# Shaping a minibinder for an Rrf2 family regulator

The target is an Rrf2 family transcriptional regulator from Syntrophobacteraceae, or possibly one domain of it: MRLSTRAHYAVRAVLDLAIHAVDRPVPIQEIAERQAISQAYLEQLFAKLRRGRIIRSVRGPRGGYLLARPAAEVTLAEIMEWVDEPLEPVACLDKDGHCDREGGCNTHQIWRDLGRHIRSFLESLTVEQALRDAQVEESVNATDTGRQSLSSGG

The starting binder has 79 residues: RRRRARQLRNSRFNQRFRDLRRSLIQRYGIDEDFEEVLEMLEQLEEFLWRLLMYIRRVRGSNSEEEEEEEEEEEEDDDQ

Folding the sequences together gives this model.
């Protein structure tokens, strides 16, 4: 499995929409600026994400992009797959599907288990879940603590 | 020495990754001969870490004041 820059920015773009495109479509320019990437690159990702019905476009002067499905129904795994990110590690398997190394039973099993765990992890993470898992709300006291600067910012 | 966005490493995202990593290491032992496995785990950790940083940044932008707080510190990552 390769966790490419493409997959990273695609997931970030969908998360960005989930955060910002609540009551209005978000122009792609705003997302590209927040990610510090070119709009043209982000448009390529969005074309694939639209084919997957992960996002949808809205025309007009107040147009932009929205999630096409609820954030609770969009998994990180499917975002990555639609932008052509393989979720299975292939480092052990050669181009013919054989392992070149001797005793490949243990090595082969490690790669299968790794791929299975990573896929399960990414399939269990919806956009909504990822936002909640990263949320500072579970650190409500941390927000207060951070403002009073008990930690002094390091 | 330096404080970067590593403050998010205690999130549930990081906890899920640490559980995954621990499960794999325990199942197969600590096998440092598997550089490809270690590289994959590092790539996944970096991937998740960058996602967490992005989420916090864009939520902080909605909260506004984040940039002024950093200027008030007047310390760079270079230190």
């Amino acid at each position: 499995m390769r966790l490419s820059t493409r997959a990273h920015y695609a997931v970030r773009a969908v998360l960005d929409l989930a955060i910002h495109a609540v009551d209005r479509p978000v122009p792609i320019q705003e997302i590209a600026e927040r990610q510090a990437i070119s709009q043209a690159y982000l448009e390529q990702l969005f074309a694939k994400l639209r084919r997957g019905r992960i996002i949808r476009s809205v025309r007009g002067p107040r147009g932009g992009y929205l999630l096409a499905r609820p954030a609770a129904e969009v998994t990180l795994a499917e975002i990555m797959e639609w932008v052509d990110e393989p979720l299975e590690p292939v480092a052990c398997l050669d181009k013919d599907g054989h392992c070149d190394r001797e005793g490949g039973c243990n090595t082969h099993q490690i790669w299968r288990d790794l791929g299975r765990h990573i896929r399960s992890f990414l399939e269990s993470l919806t956009v909504e879940q990822a936002l909640r898992d990263a949320q500072v709300e579970e650190s409500v006291n941390a927000t207060d603590t951070g403002r009073q600067s008990l930690s002094s910012g390091g | 020495r330096r404080r970067r966005a590593r403050q998010l490493r205690n999130s549930r995202f990081n906890q899920r990754f640490r559980d995954l990593r621990r499960s794999l290491i325990q199942r197969y032992g600590i096998d440092e001969d598997f550089e490809e496995v270690l590289e994959m785990l590092e790539q996944l950790e970096e991937f998740l870490w960058r996602l967490l940083m992005y989420i916090r940044r864009v939520r902080g932008s909605n909260s506004e004041e984040e940039e002024e707080e950093e200027e008030e510190e007047e310390e760079d990552d270079d230190q």

The site is mostly helical. It includes target residues Met1 to Leu3, the stretch from Ala7 to His20, and a longer run from Ile110 to Glu137. The binder meets it mainly with its second and third helices.

Nothing here is measured: structures and binding outcomes alike are computed predictions. Each round makes replacements in the parent, the best binder so far, and is judged against it.

## Round 1

Problem: Do aspartate in place of Leu41 and tyrosine in place of Arg59 help or hurt predicted binding?

Solution: They hurt. No reliable complex emerges. In the parent, Leu41 grazes target Leu114 and Arg59 hydrogen-bonds to the backbone of target Leu131. A charge beside leucine or the loss of that bond could be responsible.

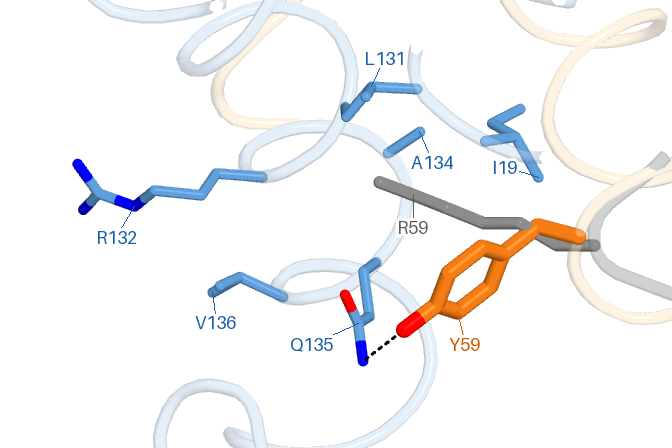
Tyrosine in place of Arg59 near target Leu131 and Gln135, with the old side chain gray, the new one orange and target residues blue. In every panel, a dashed line is a polar contact in that particular model; the text goes by what most predictions agree on, which may be fewer bonds.

## Round 2

Problem: With histidine in place of Arg12 and tyrosine in place of Phe13, is the predicted effect on affinity enhancing, neutral or detrimental?

Solution: Detrimental. The binder's placement becomes uncertain. Its Arg12 had made a backbone hydrogen bond with target Asp133, while Phe13 lay against target Leu125 and Ala130, a nonpolar spot that may not welcome a hydroxyl.

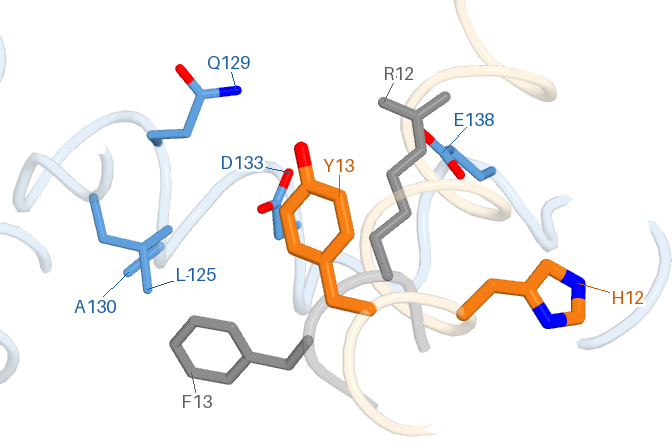
Histidine at 12 and tyrosine at 13, overlaid on the parent's pose, near target Leu125, Ala130 and Asp133.

## Round 3

Problem: Given isoleucine in place of Phe13 and glutamine in place of Arg59, is the variant predicted to retain less affinity than the parent?

Solution: No, it holds more, and becomes the parent. As the binder resettles, Ile13 keeps target Leu125 and Ala130, adds Gln129, and makes a backbone hydrogen bond to Asp133. Gln59 trades the bond to target Leu131 for one to Gln135. Either shorter side chain may allow a closer fit.

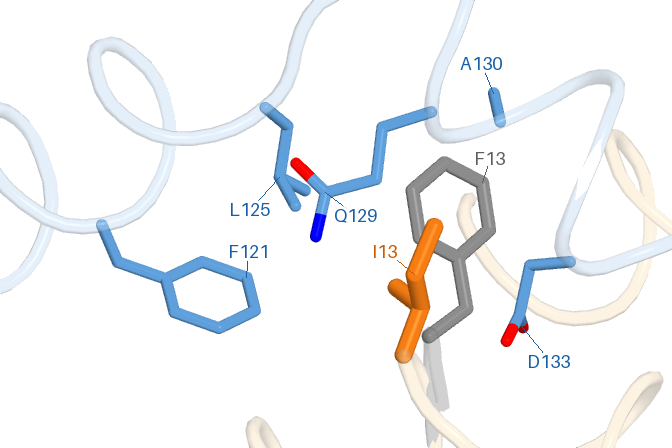
Isoleucine in place of Phe13, among target Leu125, Gln129, Ala130 and Asp133.

## Round 4

Problem: Does phenylalanine in place of both Leu20 and Tyr28 help or hurt predicted binding?

Solution: Neither, so the parent stays. Phe20 extends from target Phe121 to His117 and Ile118. Phe28 gains target Leu114 and His117 but lacks the hydroxyl that bonded to Asp113. Gains and losses may cancel.

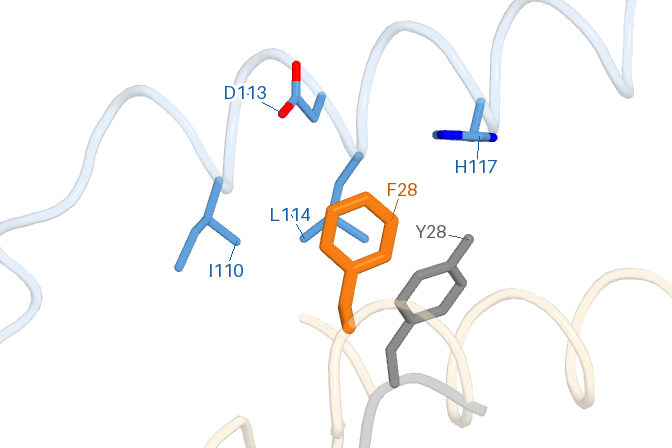
Phenylalanine in place of Tyr28 near target Ile110, Asp113 and His117, with the parent overlaid on the new pose.

## Round 5

Problem: Take leucine in place of Arg9, arginine in place of Leu20, and asparagine in place of Asp76 and Asp77. Is the predicted effect enhancing, neutral or detrimental?

Solution: Strongly detrimental. No dependable binding arrangement appears. Of these residues only Leu20 had a steady contact, with target Phe121, so a charge on that nonpolar face is the likeliest cause.

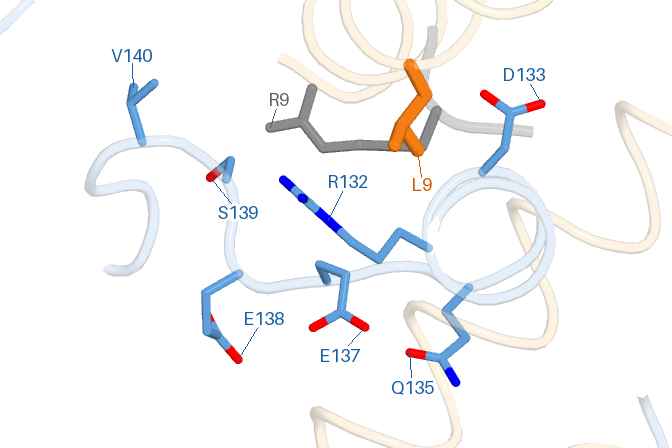
Leucine in place of Arg9, overlaid on the parent's pose, near target Asp133, Glu137 and Glu138.

## Round 6

Problem: Consider methionine in place of Arg12, lysine in place of Arg16, proline in place of Phe34 and glutamine in place of Val58. Is less affinity predicted?

Solution: Yes, it retains less. Met12 and Lys16 still bond to target Asp133 and Ser124 respectively, and Gln58 bonds to target His20. But the binder moves, and Val37, near the new proline, leaves target Trp111 and Leu114. That lost nonpolar contact may be the cost.

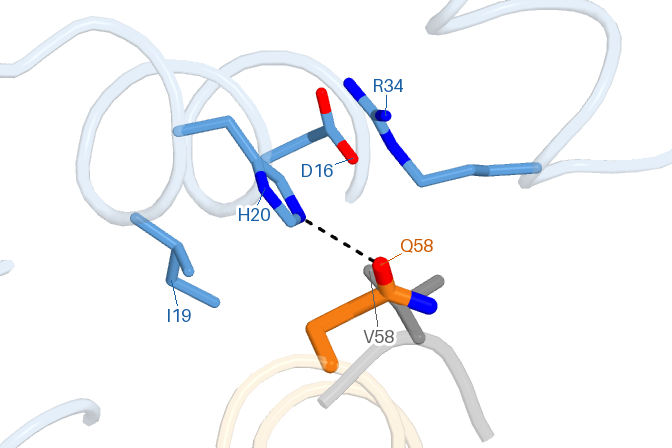
Glutamine in place of Val58, near target Ile19, His20 and Arg34.

## Round 7

Problem: Do tyrosine in place of Phe17 and phenylalanine in place of Met40 help or hurt predicted binding?

Solution: They help, and both carry forward. Tyr17 stays against target Phe121. Phe40 keeps target Met1 and Ile118 and adds Arg2 and Leu3, suggesting that a broad ring covers this corner better. The binder also shifts, bonding Arg56 to the backbone of target Ala134.

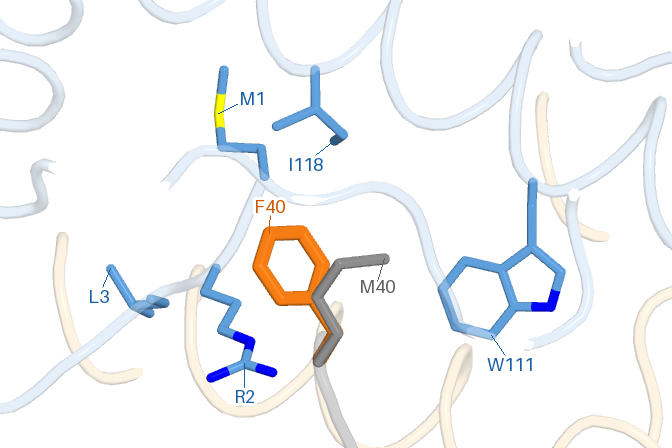
Phenylalanine in place of Met40, beside target Met1, Arg2, Leu3 and Ile118.

## Round 8

Problem: How does the predicted effect of aspartate in place of Leu8 and valine in place of Ile30 classify: enhancing, neutral or detrimental?

Solution: Strongly detrimental. Leu8 only brushed target Ala134, Asp8 brushes the like-charged target Glu137, and position 30 has no steady partner. The binder shifts, separating Phe34 from target Ile110 and breaking the Arg56 bond. These contacts hardly explain so large a drop.

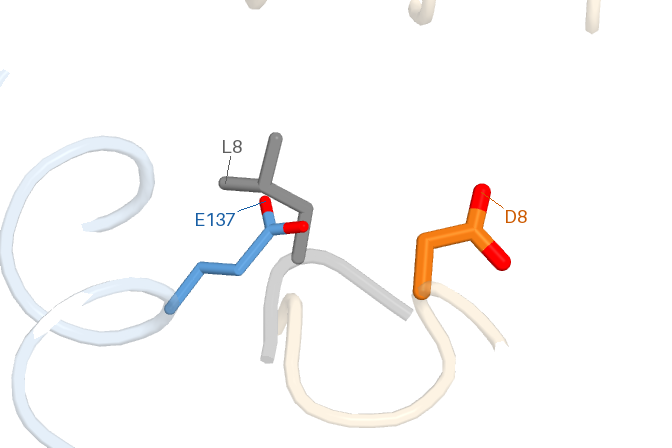
Aspartate in place of Leu8 near target Glu137, with the parent overlaid on the new pose.

## Round 9

Problem: With valine in place of Leu44 and alanine in place of Ile55, does the variant retain less predicted affinity?

Solution: No, it holds more, and is the new parent. Val44 still reaches target Leu3 and Ile118, while Ala55 only skims the patch Ile55 pressed against, around target Leu15, Leu131 and Ala134. Meanwhile Phe40 gains target Trp111, and Gln59 bonds to the backbone of target Leu131. Less bulk perhaps lets the helix seat better.

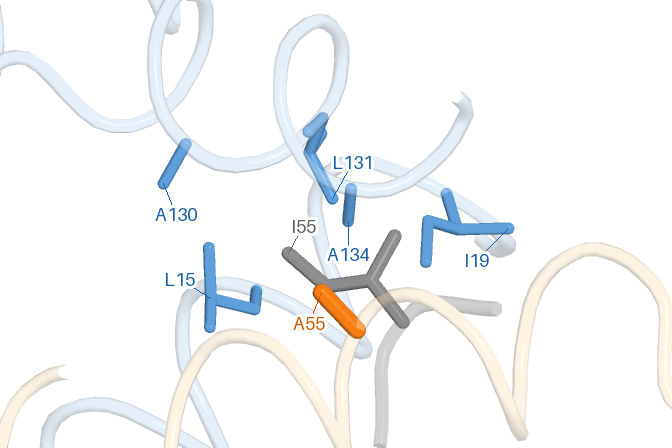
Alanine in place of Ile55, facing target Leu15, Leu131 and Ala134.

## Round 10

Problem: Try serine in place of Arg1, valine in place of Arg4, histidine in place of Arg56 and glutamine in place of Val58. Do they help or hurt predicted binding?

Solution: They help, and all are kept. His56 bonds to the backbone of target Ala134 and touches Val136, which Val4 also grazes. Ser1 has no steady partner, and Gln58 keeps target Ile19 but loses His20. His56 is a plausible contributor, while Gln58, also present in round 6, cannot be judged alone.

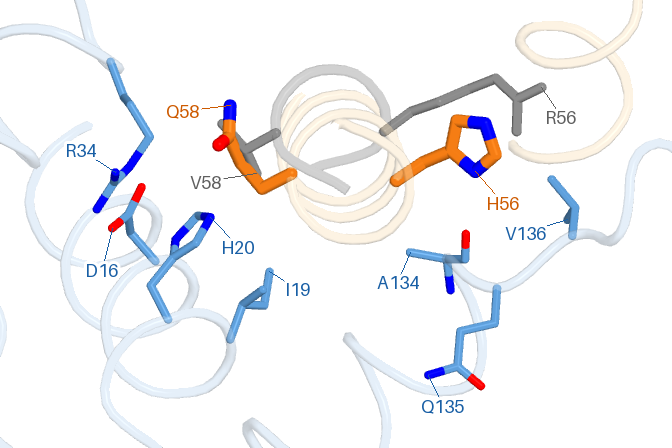
Histidine at 56 and glutamine at 58, near target Ile19, Ala134 and Val136.

## Round 11

Problem: Take asparagine in place of Ser11, histidine in place of both Phe47 and Leu51, and isoleucine in place of Leu52. Is the predicted effect enhancing, neutral or detrimental?

Solution: Strongly detrimental. The complex is no longer well defined. Ser11 and Leu52 had touched target Asp133. Phe47 had covered target Leu3 and Met80, and Leu51 target Val11 and Leu15, greasy surfaces that probably suit polar histidines poorly.

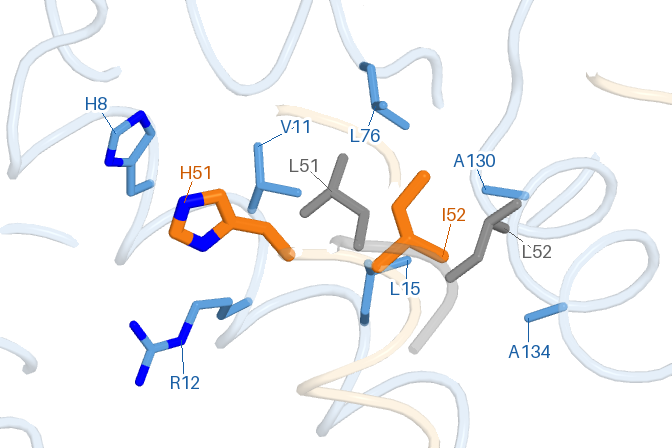
Histidine at 51 and isoleucine at 52, near target Val11, Leu15 and Ala130.

## Round 12

Problem: Is less affinity predicted with tryptophan in place of Phe40 and alanine in place of Gln43?

Solution: No, it retains about the same, and the parent stands. Trp40 spreads over target Met1, Pro89, Trp111, Leu114 and Ile118, while position 43 remains marginal. Elsewhere, Leu48 loses target Phe121 and Ile13 loses target Ala130, possibly offsetting the larger ring.

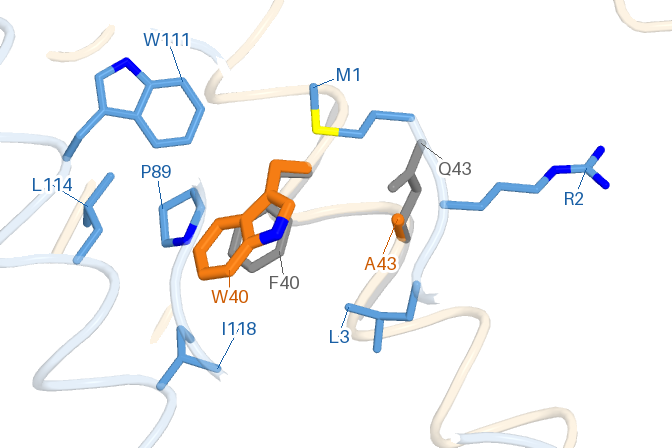
Tryptophan at 40 and alanine at 43, near target Met1, Leu3 and Trp111.

## Round 13

Problem: Do lysine in place of Leu52 and leucine in place of Ala55 help or hurt predicted binding?

Solution: They hurt. Lys52 gives up target Ala130 for a salt bridge with Asp133, and Leu55 presses into target Leu15 and Leu131. Both look attractive, yet binder residues 8, 11 and 51 lose contacts. Restored bulk at 55 may crowd the fit, consistent with round 9.

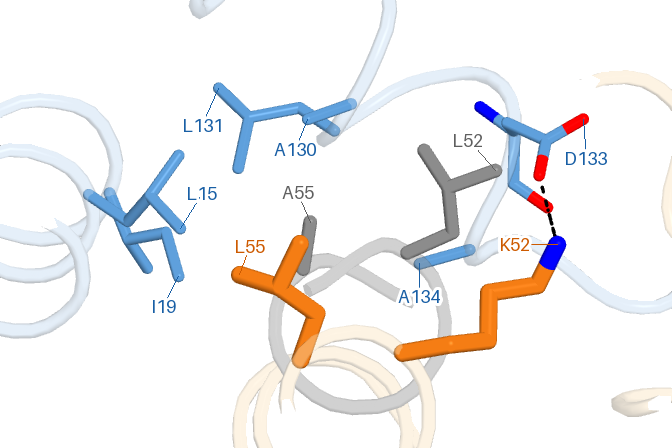
Lysine at 52 and leucine at 55, near target Leu15, Leu131 and Asp133.

## Round 14

Problem: Are proline in place of Tyr17 and methionine in place of Gln58 predicted to be enhancing, neutral or detrimental?

Solution: Strongly detrimental. Met58 adds target His20 and Arg34, but Pro17 scarcely reaches target Phe121. Proline tends to disrupt helices, which may explain why binder Arg12 and Arg16 lose their bonds to target Asp133 and Ser124.

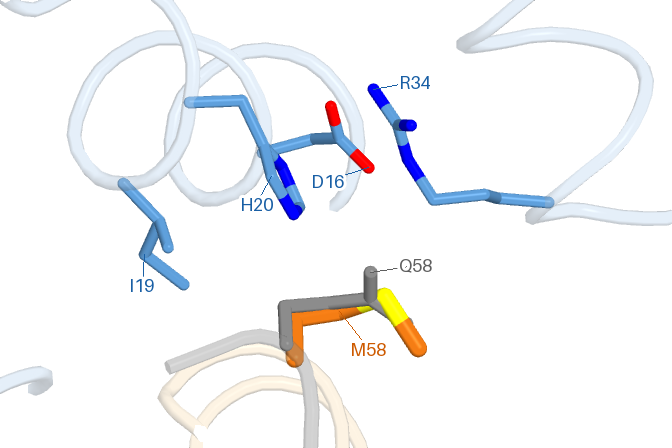
Methionine in place of Gln58, near target Ile19, His20 and Arg34.

## Round 15

Problem: Does leucine in place of both Arg50 and Gln59 leave less predicted affinity?

Solution: No, about the same, so neither is kept. Position 50 only grazes target His8 either way. Leu59 loses the hydrogen bonds to target Leu131 and Gln135 but rests against Ile19, Ala134 and Gln135. Nonpolar contact apparently can substitute here.

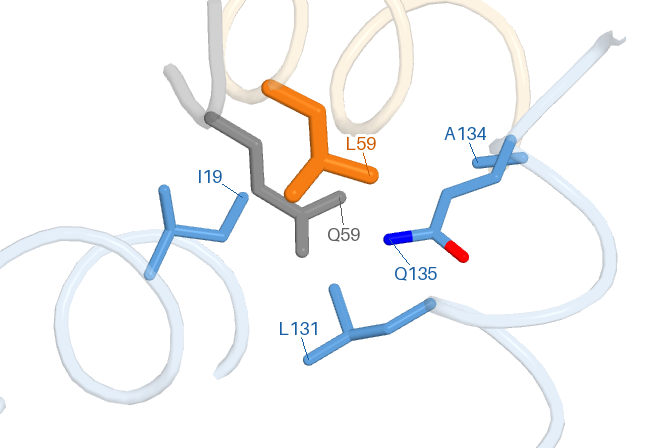
Leucine in place of Gln59, among target Ile19, Ala134 and Gln135.

## Round 16

Problem: Does lysine in place of both Leu51 and Ser61 help or hurt predicted binding?

Solution: It hurts badly. Lys51 bonds to target His8, but abandons Val11 and Leu15 and brings a positive charge close to the target's Arg12. Position 61 has no steady contact, so suspicion falls on 51, as it partly did in round 11.

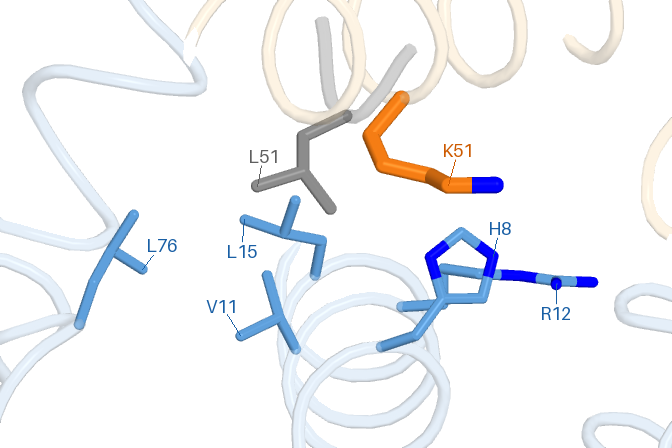
Lysine in place of Leu51, near target His8, Val11, Arg12 and Leu15.

## Round 17

Problem: Is the predicted effect of tyrosine in place of Ser11 and alanine in place of Ile13 enhancing, neutral or detrimental?

Solution: Strongly detrimental. The binder cannot be placed reliably. Alanine is probably too short to cover target Leu125 and Ala130 as Ile13 does, and tyrosine may crowd target Asp133 where serine fits.

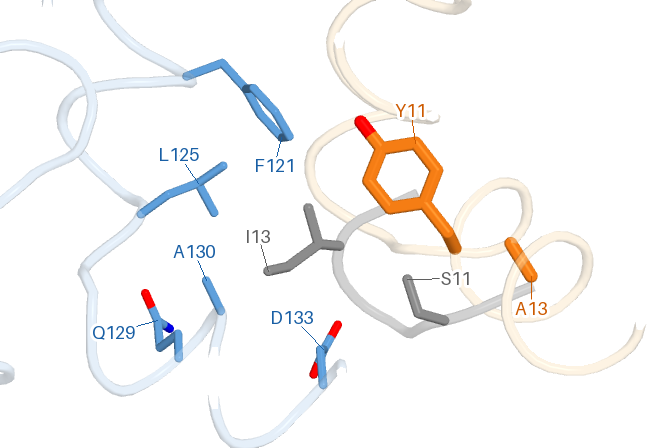
Tyrosine at 11 and alanine at 13, overlaid on the parent's pose, near target Leu125, Ala130 and Asp133.

## Round 18

Problem: Consider aspartate in place of Tyr28, glutamate in place of Phe40, tyrosine in place of Ala55 and threonine in place of Ser61. Is less affinity predicted?

Solution: Yes, far less. No trustworthy complex results. Acids replace the rings that met target Ile110, Asp113 and Trp111, risking repulsion and lost nonpolar contact, while a large ring may overfill position 55. Their effects cannot be separated.

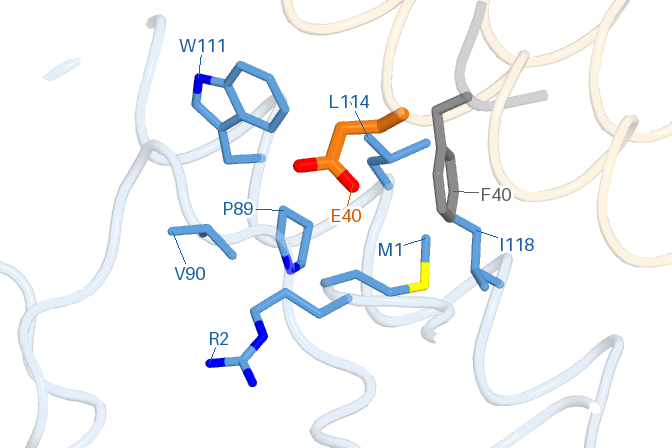
Glutamate in place of Phe40, near target Arg2, Trp111 and Ile118.

## What this target wants

The best design comes from round 10 and carries the replacements of rounds 3, 7, 9 and 10: SRRVARQLRNSRINQRYRDLRRSLIQRYGIDEDFEEVLEFLEQVEEFLWRLLMYAHRQQGSNSEEEEEEEEEEEEDDDQ

Its modelled interface is confident, and its predicted binding is far better than the starting binder's.

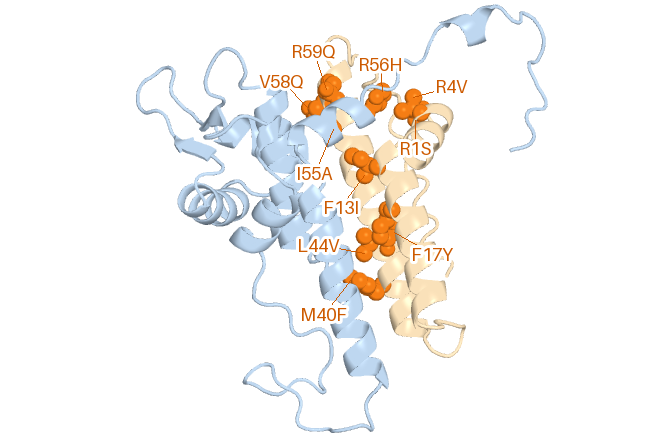
The final complex, with the target pale blue, the binder pale orange, and side chains that differ from the start as orange spheres.

Replacements always came in groups, so preferences at single positions are inferences. On the binder's second helix, the predictions favor isoleucine at 13 against target Leu125 and Ala130, a ring at 17 and a nonpolar residue at 20 against target Phe121, and a ring at 28 against target Ile110. Backbone hydrogen bonds tie binder positions 12 and 13 to target Asp133.

On the third helix, they favor an aromatic at 40 beside target Trp111, and nonpolar side chains at 44, 47 and 51 along target Leu3, Met80, Val11 and Leu15. Position 55 seems best small. Histidine at 56 can bond to the backbone of target Ala134, and glutamine or leucine serves at 59.

They disfavor charged or strongly polar side chains on these nonpolar patches, especially a positive charge beside the target's Arg12, as well as proline within the second helix and bulk at 55. An added contact or salt bridge is no guarantee of better predicted binding when other parts of the interface come away.